Student: A tryptophan sits in a loop beside a helix on this target, a DUF5329 domain-containing protein. I want to follow how a nanobody fits around it.

The target sequence is: MRTQSITALVLSLASQSALASTASDVLYLIEQMNSSPCTFIRNGDEHNGQEAAAHLRRKWDYAKDDVTSTQVFIDEVASKSWFTGRAYQVVCDGQSTSSAEWLSQKLLSKPN

The starting nanobody is: QLQLVESGGGLVQAGGSLRLSCTASGRPIAMGWFRQGPGKEREFVASIIWLDGSAYYADSVKGRFTISRDNAKNTLYLQMNSLKSEDTAVYYCAKIKLSGIGVPGGFYPSIAVWGKGTRVTVSS

Folding the sequences together gives this model.
């Protein structure tokens, strides 16, 4: 009797599911930014939600093969400048928070 | 595994110029040039963010060296002008890890892949 390893198949399916879930979360977060009326601050410059989302989409396109989880996306891609290391900020109704905090709150509110 | 291959090294007179190239397989986020002179440790020369071309330079090469990239060809360049004998080294192309990006000042990023190196000799 040949017993094929089910472990290899399960690991492969689990890896694909985790990456698909990460990509789904990332696209959700980008759209939350795109539709947001807040002001997004990058290296001291102000951007609207549409401009900030477009920039974040470009960063995602460069980084997706290196992003292993949604938390890695928030921490290493969406929250800081790759050039300066300065944390991105979000200003909503005069209140400033880091982009990391803002995105984490949006992720917690994601349906399903 | 992924390899980075540098080219463009050679012998050049002081005051001269050379252009180094490095072709990457796959899309990088950030890349850099490092060098190791005779009897010295490997040191940072320059780095670039692929997305927008933003660059850092070691103080010893600022104003003389220019890092650039061709996004369509996935190729990194180092234009070296006004070469000095102190620039004699093996030059290494490197792909920077995501976690090593965006650390300003005293910049020693974590490296994902090193190139094989290309020798530059500057004679007086």
């Amino acid at each position: 009797m040949r017993t094929q390893s089910i472990t290899a198949l399960v690991l492969s399916l689990a890896s694909q599911s985790a990456l698909a879930s990460t990509a789904s979360d990332v696209l959700y977060l980008i759209e939350q930014m795109n539709s947001s009326p807040c002001t997004f601050i990058r290296n001291g410059d102000e951007h609207n939600g549409q401009e900030a989302a477009a920039h974040l989409r470009r960063k995602w396109d460069y980084a997706k093969d290196d992003v292993t989880s949604t938390q890695v996306f928030i921490d290493e891609v969406a929250s800081k400048s790759w050039f300066t290391g300065r944390a991105y900020q979000v200003v909503c109704d005069g209140q400033s928070t880091s982009s990391a905090e803002w995105l984490s709150q949006k992720l917690l509110s994601k349906p399903n | 595994q992924l390899q980075l291959v540098e080219s463009g090294g050679g012998l050049v007179q002081a005051g001269g110029s050379l252009r180094l190239s490095c072709t990457a397989s796959g899309r990088p986020i950030a890349m850099g040039w490092f060098r190791q002179g005779p009897g010295k440790e490997r040191e940072f020369v320059a780095s670039i963010i692929w997305l927008d071309g933003s660059a850092y330079y070691a103080d010893s090469v600022k104003g003389r060296f220019t890092i650039s990239r061709d996004n369509a060809k996935n190729t990194l360049y180092l234009q070296m002008n006004s070469l000095k004998s102190e620039d004699t080294a093996v030059y290494y192309c490197a792909k920077i890890k995501l976690s090593g990006i965006g650390v300003p000042g005293g910049f020693y990023p974590s490296i994902a892949v090193w190139g094989k190196g290309t020798r530059v000799t500057v004679s007086s």

Where do they meet?

Tutor: That tryptophan is the target's W82, numbering each chain sequentially rather than by an antibody scheme. Every structure and binding effect here is computed, not measured.

The binder's I29, I49, L98 and I101 surround W82, and its G102 forms a backbone-to-backbone hydrogen bond with it. The neighboring target residue, F83, meets binder I49 and S54. On the helix, target Y62 lies against binder R27, W50 and L51. Each trial mutates the best binder so far, which we call the template.

Student: What does A30S/F107T do to the starting design?

Tutor: Predicted binding is about the same, so the template stays. Neither position has a steady contact with the target before or after, which probably explains why small polar side chains are tolerated there.

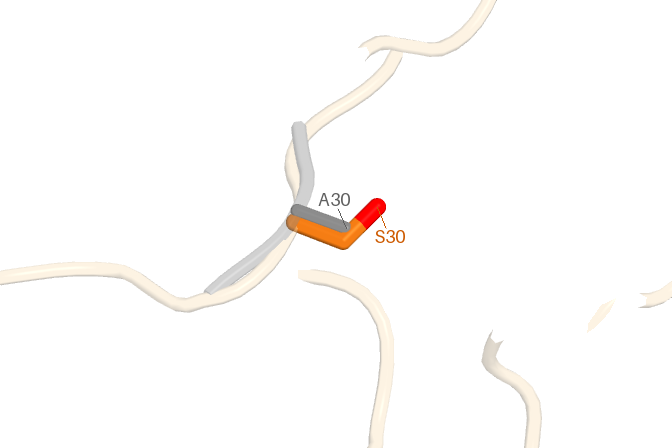
The binder's A30S, old side chain in gray and new in orange; target residues, blue in these close-ups, are too distant to appear here. Here and below, any dashes link polar atoms that lie close in one sampled model; the discussion ignores those that don't recur across predictions.

Student: And I49L/S99G?

Tutor: Computed binding goes down sharply, and the pair is dropped. Leucine at 49 still lies against target W82 and F83, and position 99 still only grazes target E76. Binder G102 even adds a backbone hydrogen bond with target G85. These contacts don't explain the loss, and neither mutation can be singled out.

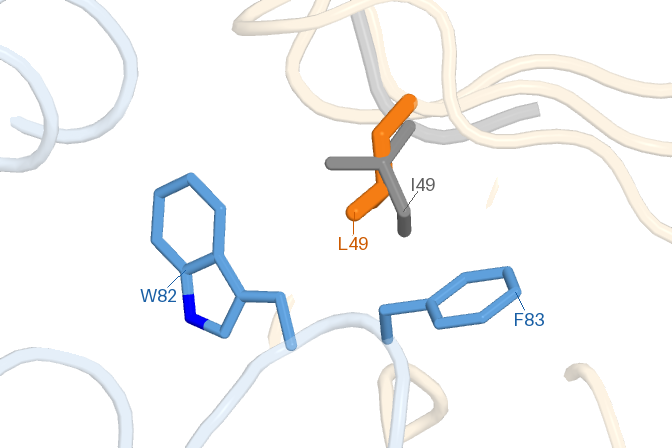
I49L beside the target's W82 and F83.

Student: How does I101V fare?

Tutor: It is predicted to bind better and becomes the template. Valine keeps isoleucine's branched, nonpolar character with one carbon fewer, and both rest against target W82. It may sit more comfortably beside the ring, though the contacts show no clear difference.

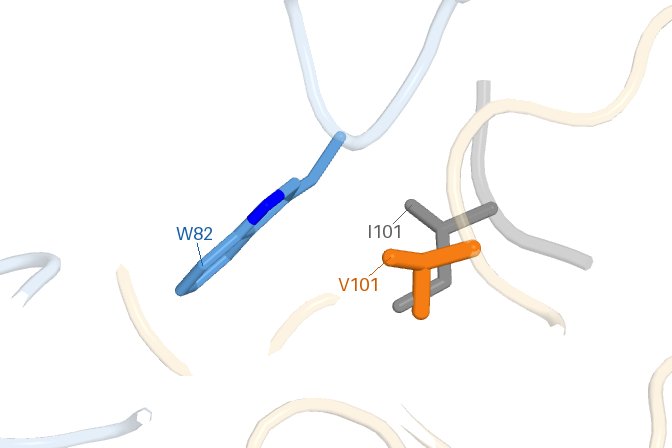
I101V next to the target's W82.

Student: What about its neighbor, with G102T?

Tutor: Predicted binding is far weaker, so glycine stays. In the template, the backbone of G102 hydrogen-bonds to that of target W82; with threonine, the binder cannot be placed reliably at all. Glycine allows close approach and unusual backbone angles, and a side chain that branches right beside the backbone may interfere with either.

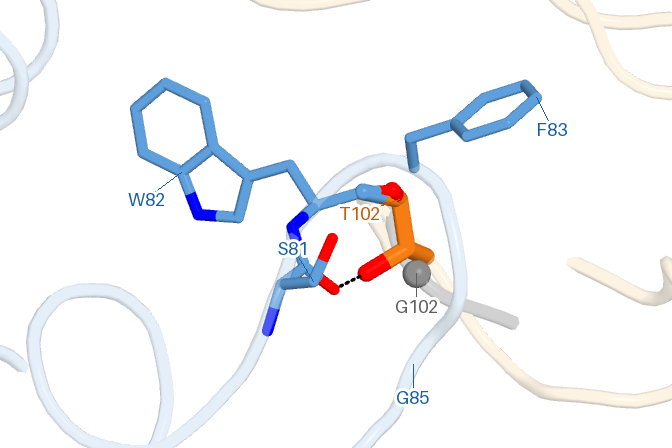
G102T with the target's S81, W82, F83 and G85.

Student: What happens with L98T?

Tutor: That mutation is expected to reduce affinity greatly and is discarded. Binder L98 reaches across target D66, E76, V77 and W82, whereas the variant has no dependable bound arrangement. Threonine is shorter and more polar, so it probably cannot fill the same space.

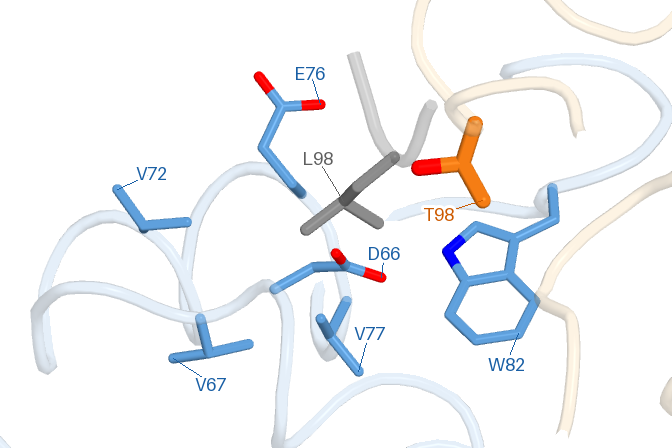
L98T overlaid on the template's pose, among target D66, V67, V72, E76, V77 and W82.

Student: How does L51I compare with the template?

Tutor: It is inferior by the score, and leucine remains. Leucine lies against target R58 and Y62. Isoleucine keeps both and adds target K59, while binder R27 picks up packing against target D61. Extra contacts need not mean a better fit; perhaps moving the branch toward the backbone suits this helix surface less well.

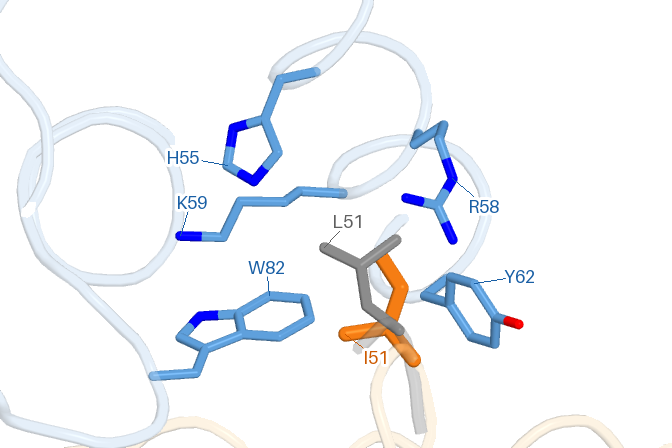
L51I amid the target's H55, R58, K59, Y62 and W82.

Student: What comes of I29V/S54N?

Tutor: Computed binding goes up, and both mutations join I101V in the template. Position 29 keeps target A63 and W82 but trades D66 for Y62. Asparagine at 54 meets target F83, as serine does. Elsewhere, binder K95 gains a salt bridge with target D66. The smaller valine may leave room for those opposite charges to pair, but this trial cannot divide the credit between the mutations.

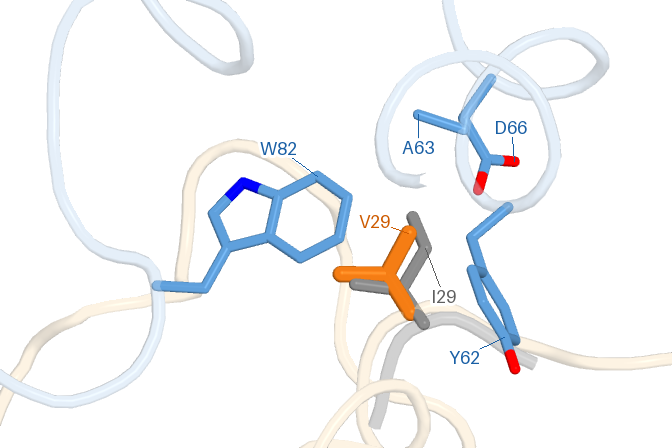
I29V with the target's Y62, A63, D66 and W82.

Student: And R27Y/V29N on that template?

Tutor: The pair is predicted to bind far worse and is not kept. In the template, both binder residues touch target Y62, and V29 also meets target A63 and W82. The variant yields no trustworthy pose. Burying a polar amide among those rings could be costly, as could replacing the flexible, charged arginine, but the effects are not separated.

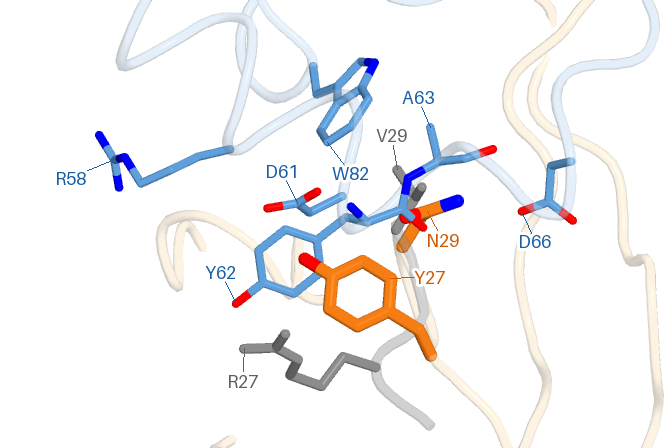
R27Y/V29N superimposed on the template's pose, with target R58, D61, Y62, A63, D66 and W82.

Student: What does P28T do?

Tutor: Predicted binding is stronger, so it is carried forward. Position 28 only brushes target Y62 either way, and the contact changes lie elsewhere. Binder R27 leaves Y62, hydrogen-bonds to the backbone of target D61 and lies along target K64, despite their like charges. Binder L98 loses its contact with target W82. Removing proline's constraint plausibly lets the loop reposition the arginine.

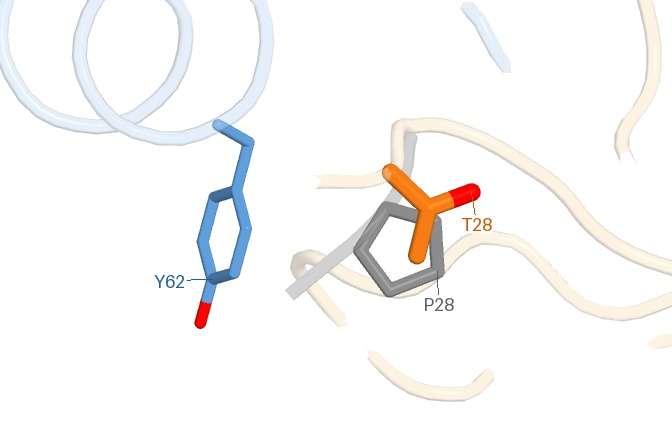
P28T near the target's Y62.

Student: How about R27T/L51V?

Tutor: It is far inferior by the score, leaving the template as it is. There, binder R27 has its contacts with target D61 and K64 plus a salt bridge to D65, and binder L51 touches target R58, Y62 and W82. With both shortened, no reliable complex emerges. Lost reach is a reasonable guess, at either position or both.

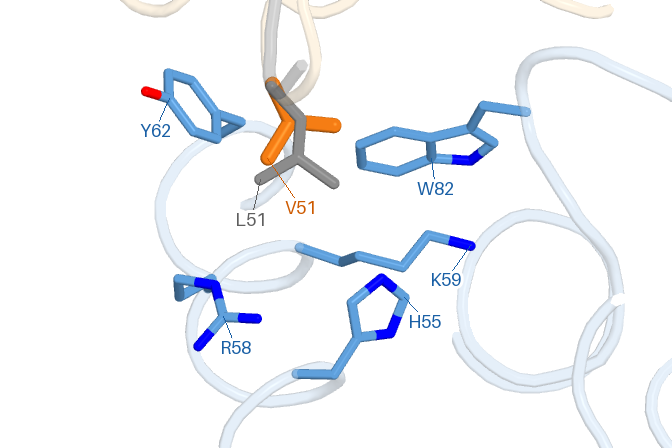
L51V placed on the template's pose, near target H55, R58, K59, Y62 and W82.

Student: And L51D alone?

Tutor: Computed binding drops steeply, and the mutation is rejected. Leucine's packing against target R58, Y62 and W82 gives way to an uncertain pose. The target's R58 and K59 might seem inviting for an acid, but this spot appears to need nonpolar bulk against the rings and the arginine's carbon chain.

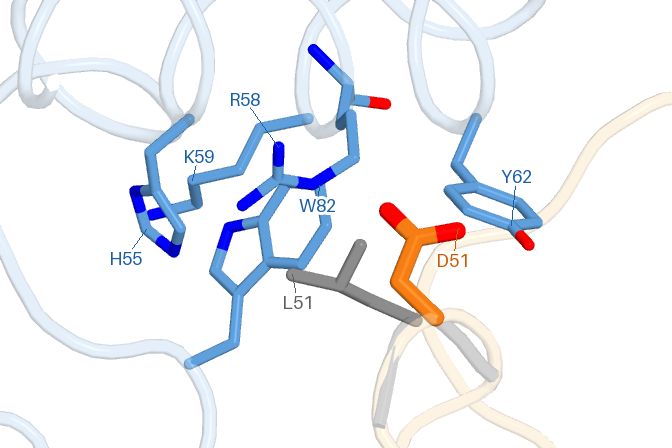
L51D overlaid on the template's pose, with target H55, R58, K59, Y62 and W82.

Student: What is the result for G102R?

Tutor: It is expected to reduce affinity, so G102 is retained. The backbone hydrogen bond with target W82 disappears, and arginine makes only glancing contact with that residue, although binder L98 regains its packing there. The penalty is milder than threonine's, which suggests that backbone geometry matters more here than size alone.

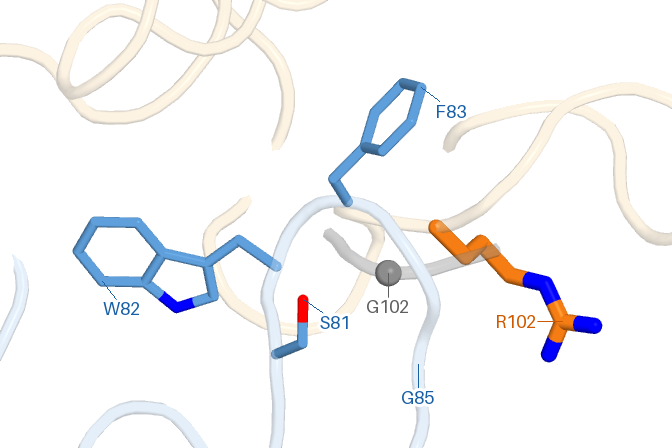
G102R beside the target's S81, W82, F83 and G85.

Student: Where does I49V land?

Tutor: About level with the template by the score, so it is not adopted. Valine covers target W82 and F83 just as isoleucine does. The extra carbon seems dispensable for this packing.

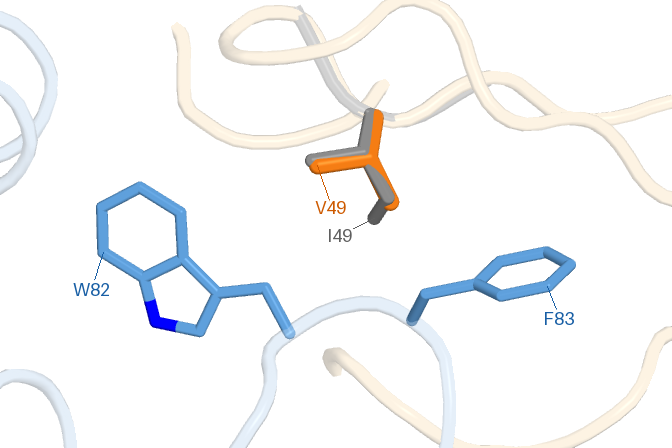
I49V against the target's W82 and F83.

Student: What about P104T?

Tutor: Predicted binding is much weaker, and proline stays. Binder P104 only skims target T84, and threonine has no lasting contact. Farther away, binder R27 loses its packing against target K64, and binder L51 loses target W82. Proline may therefore act indirectly, holding its loop in a shape that seats the rest of the binder.

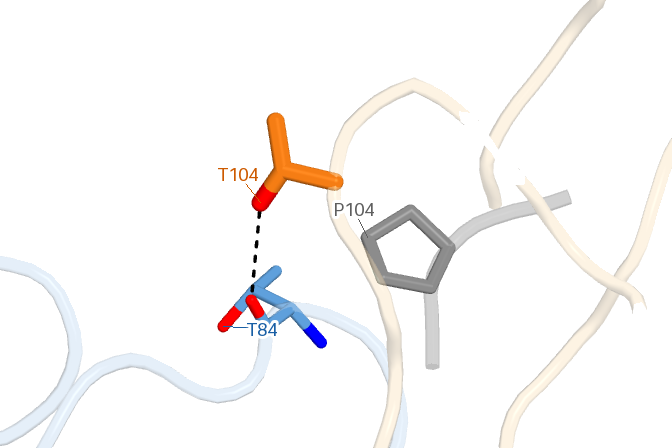
P104T near the target's T84.

Student: How does V101L do?

Tutor: Computed binding is essentially unchanged, and the template keeps valine. Leucine still rests on target W82 and adds a backbone hydrogen bond to target K80, while binder L98 regains W82, all without a net benefit. Since leucine is as large as isoleucine, valine's earlier advantage is unlikely to be simply a matter of size.

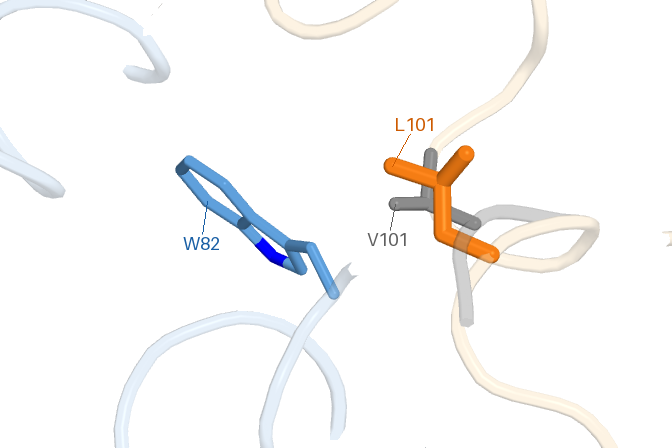
V101L alongside the target's W82.

Student: And W50Y?

Tutor: It is predicted to bind about equally well, and W50 remains. Either aromatic side chain lies against target Y62, and in the variant binder L51 also reaches target K59. A single ring apparently supplies enough surface here.

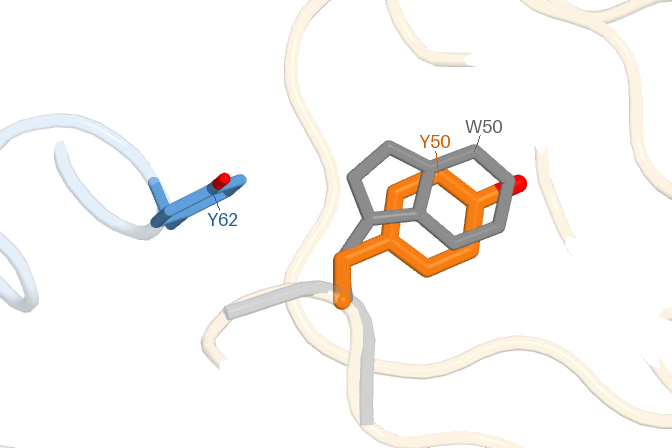
W50Y next to the target's Y62.

Student: What does P104L give?

Tutor: A large fall in computed binding, so it is set aside. Proline's light touch on target T84 is replaced by a binder with no settled placement. Both a polar and a nonpolar replacement fare badly, which supports the inference that proline's backbone constraint is what counts.

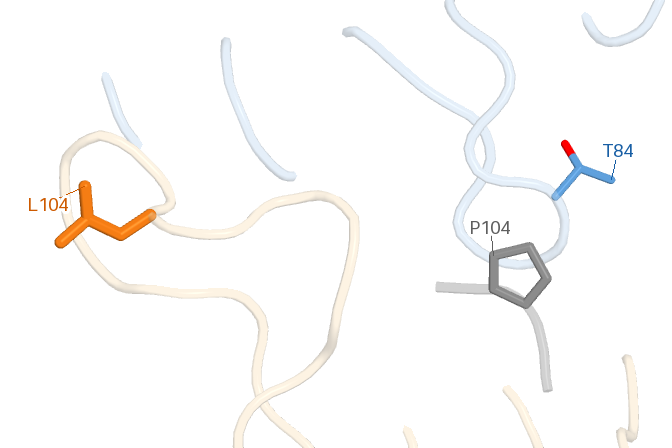
P104L superimposed on the template's pose, beside target T84.

Student: What happens with V29Y/L51Q?

Tutor: Together they are expected to reduce affinity severely, and neither is kept. Binder V29 and L51 both touch target Y62 and W82, and the variant has no credible pose. Tyrosine may crowd the space at 29, and glutamine may be too polar at 51, but either could be responsible.

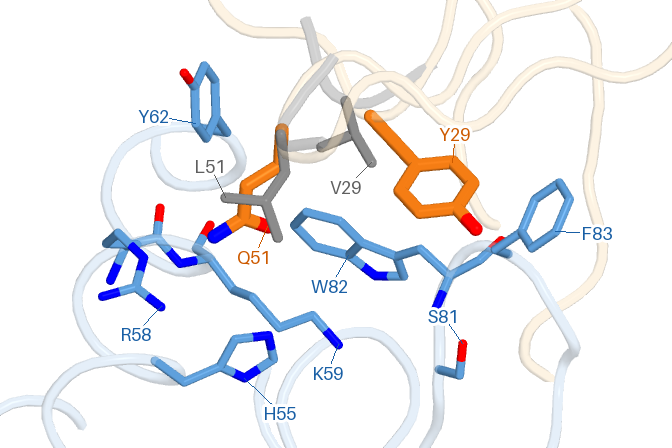
V29Y/L51Q placed on the template's pose, among target H55, R58, K59, Y62, S81, W82 and F83.

Student: Which design comes out best overall?

Tutor: The one carrying P28T/I29V/S54N/I101V. It is predicted to bind far better than the starting nanobody, and its interface is modelled with confidence.

Its sequence is: QLQLVESGGGLVQAGGSLRLSCTASGRTVAMGWFRQGPGKEREFVASIIWLDGNAYYADSVKGRFTISRDNAKNTLYLQMNSLKSEDTAVYYCAKIKLSGVGVPGGFYPSIAVWGKGTRVTVSS

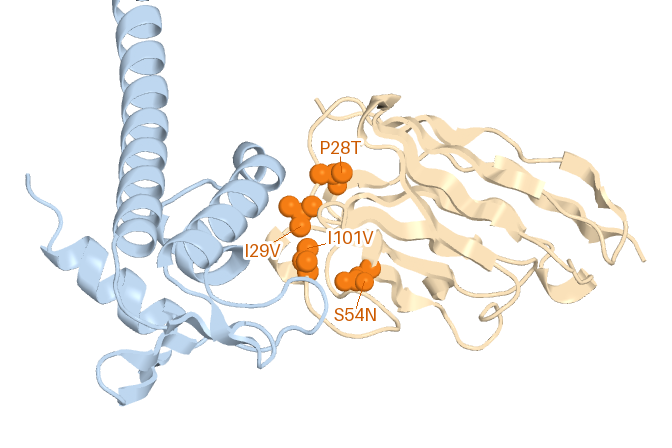
The whole final complex, with the target in pale blue, the binder in pale orange and the side chains of P28T/I29V/S54N/I101V as orange spheres.

Student: So what does this target want from a binder?

Tutor: The predictions favor well-fitted nonpolar side chains around the target's Y62, W82 and F83. On the binder, that means a compact residue such as valine at 29, isoleucine or valine at 49, tryptophan or tyrosine at 50, leucine at 51, and valine or leucine at 101. Leucine is also preferred at 98, against target D66 and E76.

Polar contacts complete the modelled interface. Binder R27 pairs with target D65 and the backbone of D61, and binder K95 with target D66. Binder N54 and Y56 lie against target F83, with Y56 hydrogen-bonding to its backbone, and binder N71 hydrogen-bonds to target Y62, although no trial tests 56, 71 or 95.

Loop shape appears to matter too: the predictions favor glycine at 102 and proline at 104, but threonine over proline at 28. They argue against replacing G102 or P104, putting threonine at 98, or putting an acid or even isoleucine at 51. Replacing R27, or making 29 bulky or polar, also looks risky, though that evidence comes only from paired mutations.